# Fitting a helical minibinder to PilT

The site considered here, on the bacterial twitching motility protein PilT, poses a problem of mixed chemistry. Its helices supply mostly nonpolar side chains, while the adjoining loops present charges, prolines and backbone groups. A binder has to cover the greasy surface without stripping water from polar atoms that it cannot pair.

Target sequence: MRYLLDTHIFLWWIVDQPKLSAAAKCVIAAPDHEMYVSAASTWEMIIKSVIGKLSLPPSPEEFIRDQLRINRMLPLPITIEHSLTLATLPMIHKDPFDRMLIAQTIFEEMVLITDDPVIKNYQVNVFPSC

Starting binder, 88 residues: SKSKKIRKKLKKLIKKLKKLLKIFRKKGTLSEKDRKEFNKYLEQAEDIVEGEDSKYVSDELKEEFKEILKEHLLLFAKERERKRKAAQ

The predicted pose of the binder on its target:
């Protein structure tokens, strides 16, 4: 099964955040599953780090790259088809990074791991992280 | 004053967080009890820095807290890597 991680679920996994459910931790840890992290998420993390809204260890680029490798998380690039899929999304969720994750999840036929209740209003497969 | 009370509370939380991070650095992990306390203090400090009371927090205290968040990610990431390698 292919899963896409919501941006903060990636960070919660790294710190073993107690809000991350035991079921979600089991899925992320399972070797049979493929865990993807979107370029939208790394883009968001870098922007937030640069403007001081996310405190990543120096160098943020190396930290993110290392964590993807160490945790066997697969990069998911943003394609033109992902961008075009945005046109099919109703304007329920307004965060552009989250909208890209939803579009990628739909187009790639993945399962999104998230705790965001608003995302459940889309026609998207969700694994609840809480 | 309210400003003085909020800064004192945040300084106390930061001190507790730094103590737990020092234990984590030395031992490579935290006990389950210490981990629960760390997460509790972290949430309380985040509520102050990111909430309505953030206007009472000095830039210096905000920077101290940001350094705690950086070390939090670094140490927990190292612990996860160690646990993963041990399970191989």
């Amino acid at each position: 099964m292919r899963y896409l991680l919501d941006t903060h679920i990636f960070l919660w996994w790294i710190v073993d955040q107690p809000k991350l459910s035991a079921a979600a931790k089991c899925v992320i840890a399972a070797p049979d599953h493929e865990m993807y992290v979107s370029a939208a998420s790394t883009w968001e993390m870098i922007i937030k780090s640069v403007i001081g809204k996310l405190s990543l260890p120096p160098s943020p680029e190396e930290f993110i790259r290392d964590q993807l490798r160490i945790n066997r998380m697969l990069p998911l690039p943003i394609t033109i088809e992902h961008s075009l899929t945005l046109a099919t999304l109703p304007m329920i969720h307004k965060d552009p990074f989250d909208r890209m994750l939803i579009a990628q999840t739909i187009f790639e036929e993945m399962v999104l791991i998230t705790d965001d209740p608003v995302i459940k209003n889309y026609q998207v497969n969700v694994f609840p992280s809480c | 004053s309210k400003s003085k009370k909020i800064r004192k509370k945040l300084k106390k939380l930061i001190k507790k967080l730094k103590k737990l991070l020092k234990i984590f650095r030395k031992k490579g992990t935290l006990s389950e009890k210490d981990r629960k306390e760390f997460n509790k203090y972290l949430e309380q400090a985040e509520d102050i820095v990111e909430g309505e009371d953030s206007k009472y927090v000095s830039d210096e205290l905000k920077e101290e807290f940001k350094e705690i968040l950086k070390e939090h990610l670094l140490l927990f990431a190292k612990e996860r890597e160690r646990k993963r390698k041990a399970a191989q």

All structures and binding effects described here are computed predictions, and none is an experimental measurement.

The starting binder lays helix 4 across the site, while helix 2 reaches target P18. Each design is made from the baseline, meaning the best sequence so far, and is compared with it. Edits always refer to binder residues.

## 1. L13→I

The edit L13→I leaves predicted binding essentially unchanged. This position lies in helix 1, where neither leucine nor its isomer makes a lasting contact with PilT. The baseline keeps leucine.

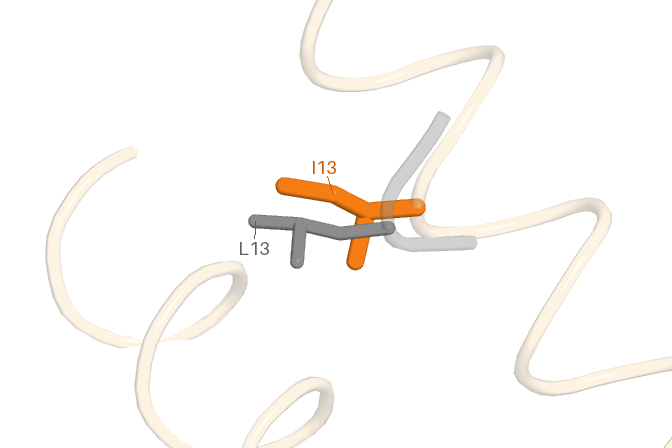
L13→I, with the old side chain gray and the new one orange; target residues, blue in close-ups, are too distant to appear here. Here and below, any dashes link polar atoms that lie close in one sampled model; only those that persist from model to model count as bonds in the text.

## 2. K66→Y

K66→Y brings a large predicted loss. In the baseline, this helix 4 lysine donates a hydrogen bond to the backbone of target G52; with tyrosine, the binder cannot be placed reliably. A rigid ring probably cannot reproduce the reach of a flexible chain ending in an amine. Lysine stays.

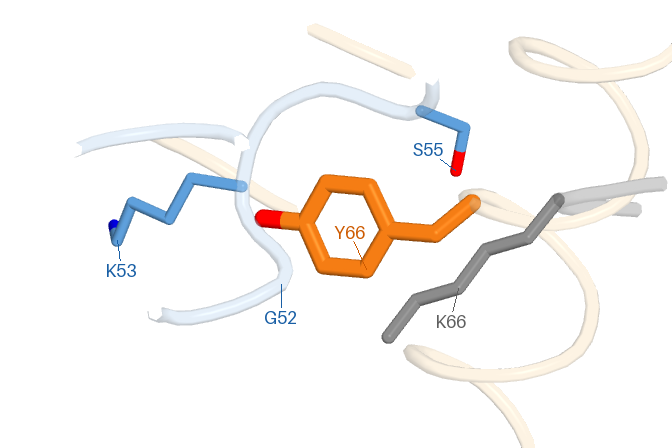
K66→Y beside target G52, K53 and S55.

## 3. K70→G

With K70→G, the predicted loss is large. Binder K70, on helix 4, lies against target S55, L56 and P57, and the glycine variant has no well-defined bound arrangement. Glycine removes that packing surface and tends to destabilize helices, so either effect could contribute. The edit is dropped.

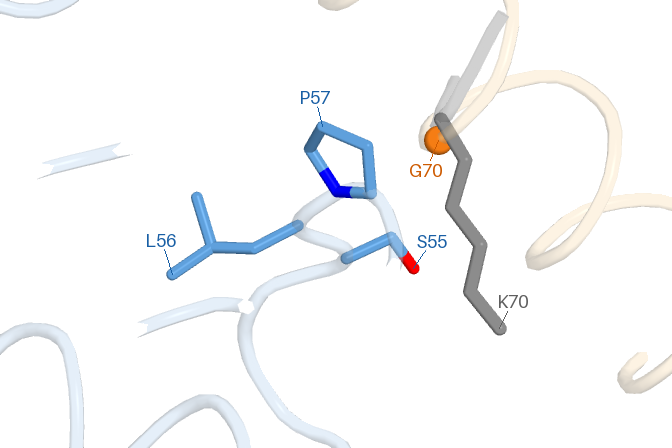
K70→G with target S55, L56 and P57.

## 4. R84→P

R84→P gives a predicted loss. The arginine, late in helix 4, hydrogen-bonds to the backbone of target I70, despite sitting near the like charge of target R72. Proline holds no steady contact, and binder K70 also leaves target L56 and P57. Lacking a backbone NH, proline may distort the helix enough to disturb distant packing. The baseline stands.

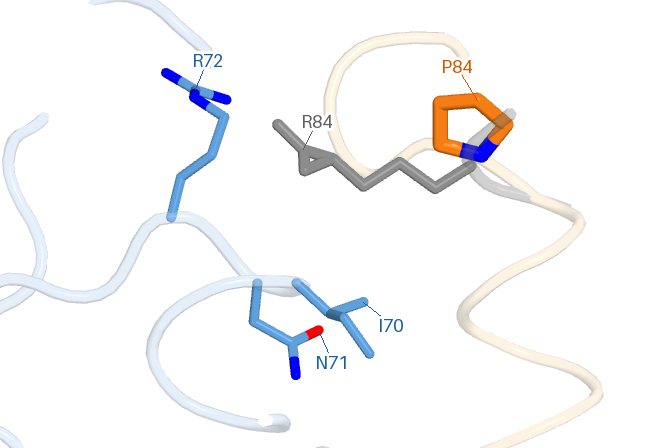
R84→P near target I70, N71 and R72.

## 5. R80→I

Neither a predicted gain nor a loss follows from R80→I. On helix 4, R80 rests against target W13, hydrogen-bonds to its backbone and forms a salt bridge with target D16. Isoleucine instead touches target V15 and D16, while binder R84 leaves target I70 and assumes the former roles of R80. Binder L73 and A77 lose contact with target V15 and F63, respectively. The handover between arginines, one helical turn apart, may explain the even result. The edit is not kept.

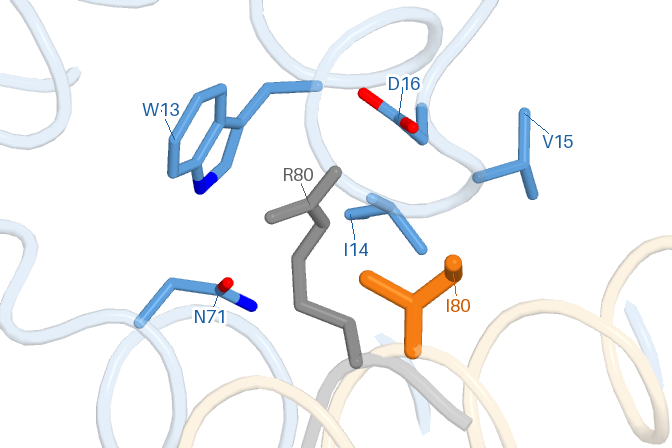
R80→I among target W13, I14, V15, D16 and N71.

## 6. K66→T and E81→N

Together, K66→T and E81→N produce a predicted loss. Both lie on helix 4. Threonine gives up the hydrogen bond to target G52 and only grazes target S55, whereas asparagine preserves glutamate's contact with target I70. The missing bond is a plausible cause, but the two effects cannot be separated. Neither edit is retained.

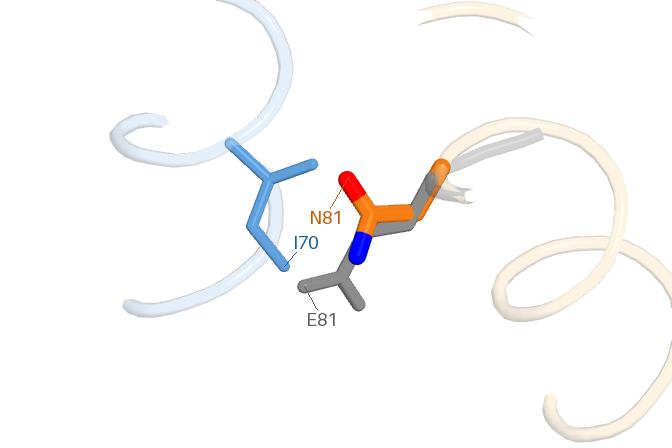
E81→N next to target I70.

## 7. K66→I

A large predicted loss accompanies K66→I. Isoleucine has no side-chain donor for the backbone of target G52, and no dependable complex emerges. As with tyrosine, nonpolar bulk seems a poor substitute for the long, charged lysine, which remains.

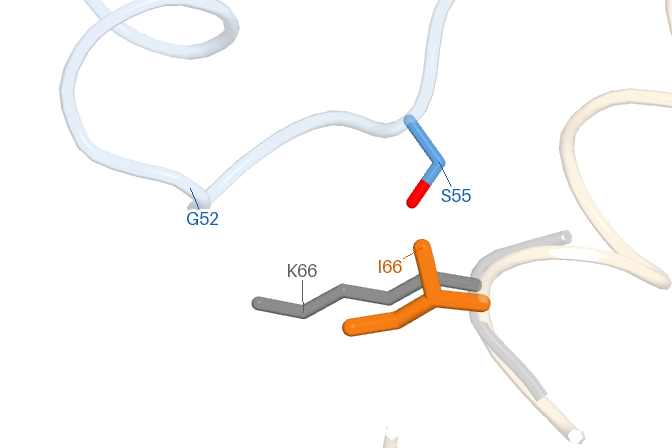
K66→I with target G52 and S55.

## 8. K70→Q and R80→Q

Pairing K70→Q with R80→Q results in a predicted loss. The glutamines remove positive charge from helix 4, replacing the lysine along target S55 to P57 and the arginine paired with target D16. The variant's placement is uncertain, so contacts cannot show which edit matters more. Both are discarded.

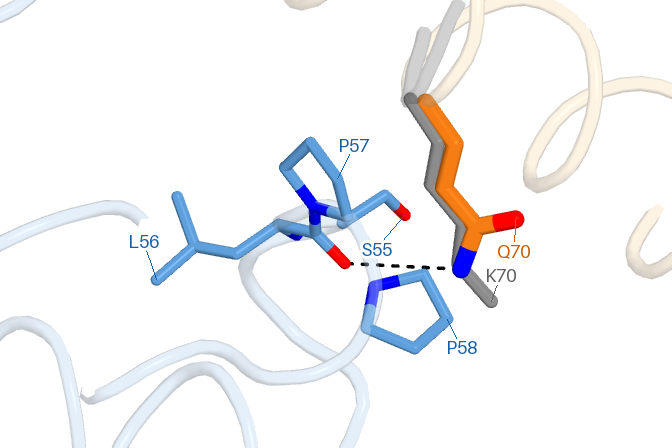
K70→Q alongside target S55, L56, P57 and P58.

## 9. F76→V

F76→V leads to a large predicted loss. The phenylalanine on helix 4 covers target V15, and with valine the binder finds no convincing position. Since both side chains are hydrophobic, the ring's size and reach probably matter, although valine also suits helices less well. Phenylalanine is kept.

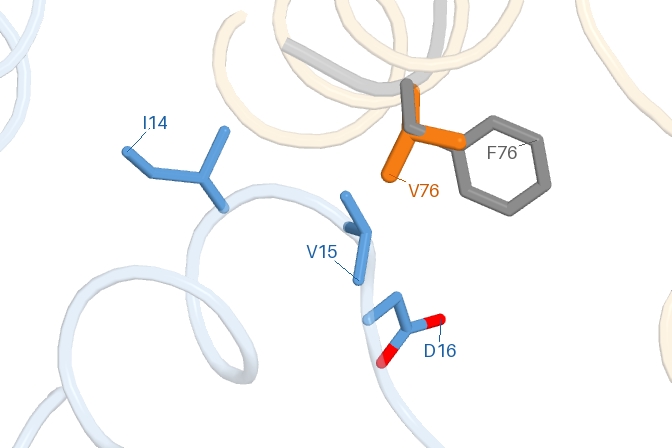
F76→V near target I14, V15 and D16.

## 10. K70→Y

For K70→Y, the result is a large predicted loss. Lysine fits along target S55 to P57, but the tyrosine variant yields no trustworthy binding geometry. Taken with the glycine result, this suggests that the loop suits a long, slender side chain. The baseline is unchanged.

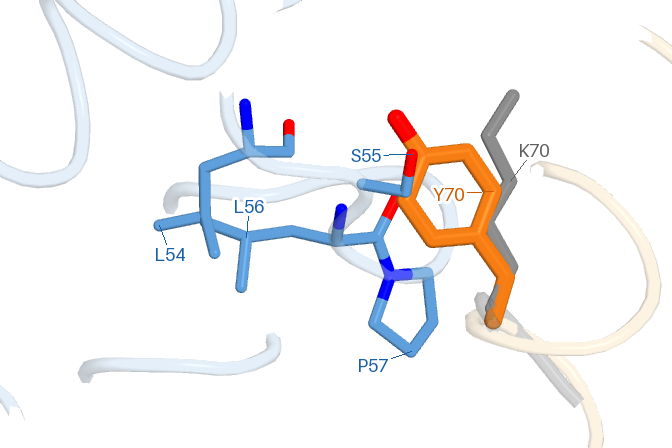
K70→Y, overlaid on the baseline's pose, with target L54, S55, L56 and P57.

## 11. R35→E and N39→S

The combination of R35→E and N39→S incurs a large predicted loss. On helix 2 of the baseline, R35 brushes target D16 and N39 rests on target P18; the variant has no reliable docking. Glutamate may repel the aspartate, and serine may be too short to reach the proline, but neither effect is isolated. Both edits are set aside.

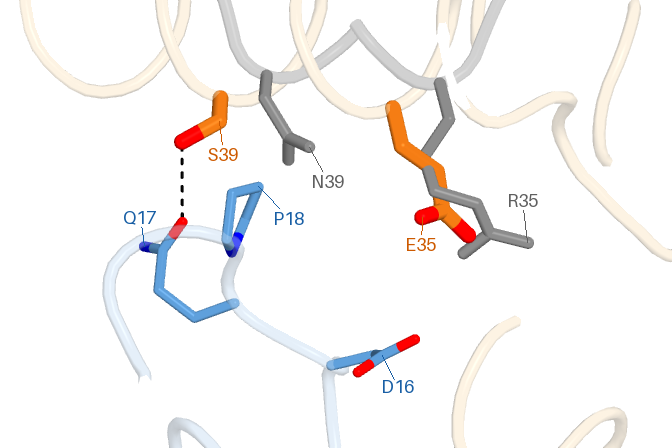
R35→E and N39→S with target D16, Q17 and P18.

## 12. N39→R

N39→R gives a predicted gain. Arginine keeps asparagine's contact with target P18 and adds hydrogen bonds to the backbone of target V15 and D16. Its length apparently brings donors within reach of carbonyls that asparagine misses. This design becomes the baseline.

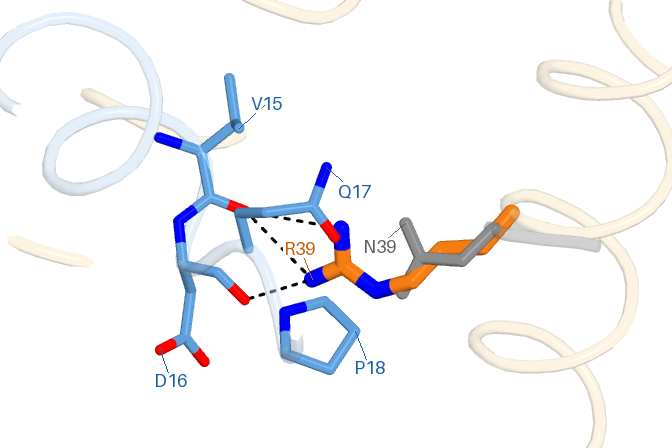
N39→R beside target V15, D16, Q17 and P18.

## 13. R39→W

A further predicted gain comes with R39→W. Arginine's hydrogen bonds disappear, and tryptophan lies against target V15, Q17 and P18. Aromatic rings often stack well on proline, and such burial may be worth more than hydrogen bonds that compete with water. W39 is carried forward.

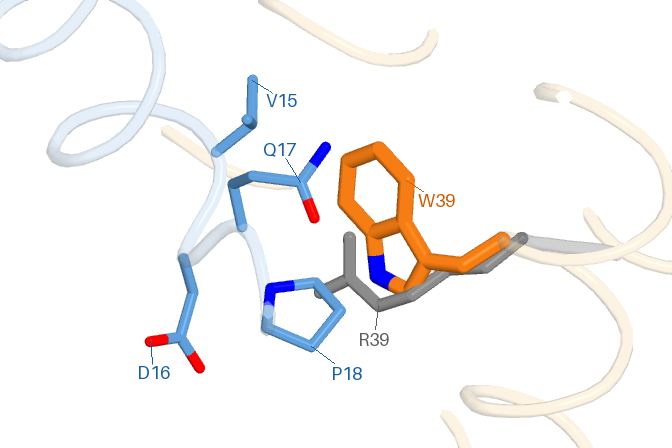
R39→W beside target V15, D16, Q17 and P18.

## 14. H72→F

H72→F registers a predicted loss. Either ring at this helix 4 position touches target V15, but with phenylalanine, neighboring binder L73 loses its own contact with that valine. The larger ring may crowd a shared surface. Histidine stays.

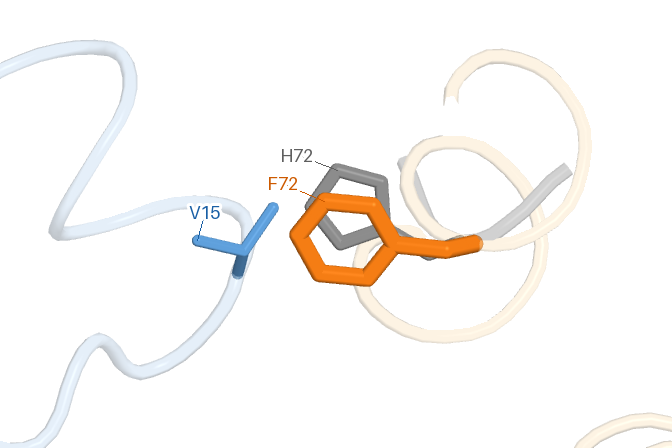
H72→F next to target V15.

## 15. L73→M and R80→V

Combining L73→M with R80→V yields a predicted gain. On helix 4, methionine meets the same target residues as leucine: V15, L56, P57 and F63. Valine settles against target V15 and D16, and binder R84 takes over the interactions of R80 with target W13 and D16. Meanwhile, binder K70 loses contact with target P57, and binder H72 with target V15.

Flexible methionine may fit the nonpolar patch better, and the arginine handover resembles that in design 5. Neither edit is tested alone, so the credit belongs to the pair, and both enter the baseline.

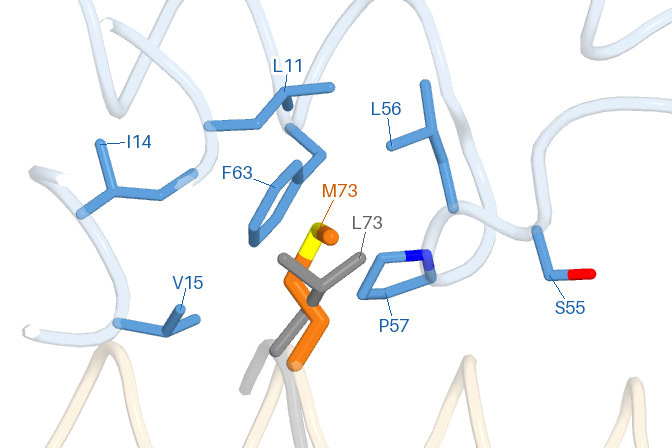
L73→M among target residues including V15, L56, P57 and F63.

## 16. F76→D

F76→D causes a large predicted loss. A short, charged side chain replaces the ring that covers target V15, and the bound arrangement becomes uncertain. Aspartate is costly to bury and, like valine, probably lacks the necessary reach. F76 is retained.

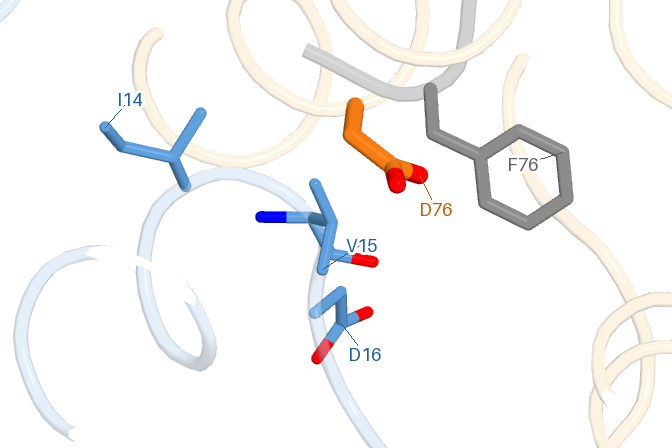
F76→D near target I14, V15 and D16.

## What this site asks of a binder

The best sequence is design 15, which carries N39→W, L73→M and R80→V. It shows a large predicted gain over the start, and its interface is modelled with confidence.

Final binder: SKSKKIRKKLKKLIKKLKKLLKIFRKKGTLSEKDRKEFWKYLEQAEDIVEGEDSKYVSDELKEEFKEILKEHMLLFAKEVERKRKAAQ

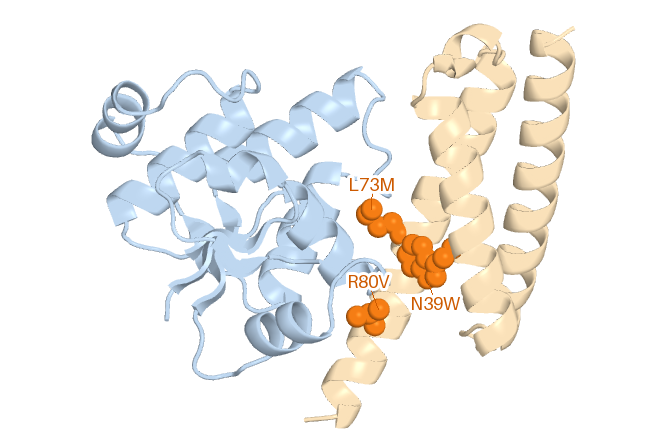
The final complex, with PilT pale blue, the binder pale orange and side chains that differ from the start as orange spheres.

The predictions favor a nonpolar center on helix 4. Binder M73 spans target V15, L56, P57 and F63, while the large ring of F76 and the compact V80 also cover target V15. Long, basic side chains flank this center: binder K66 bonds to the backbone of target G52, K70 follows target S55 and L56, and R84 engages target W13 and D16. Binder L69, L74 and E81 add packing, though none is tested alone.

On helix 2, the predictions favor a large residue at position 39, with tryptophan the best of those tried. In the final complex it lies on target Q17 and P18, and binder E43, never edited, forms a salt bridge with target K19.

The predictions argue against shrinking or charging binder F76, trading K66 for tyrosine or isoleucine, placing glycine or tyrosine at position 70, enlarging H72 to phenylalanine, or putting proline at position 84. Overall, they favor well-fitted nonpolar cover around target V15, edged by donors long enough to reach the target's backbone.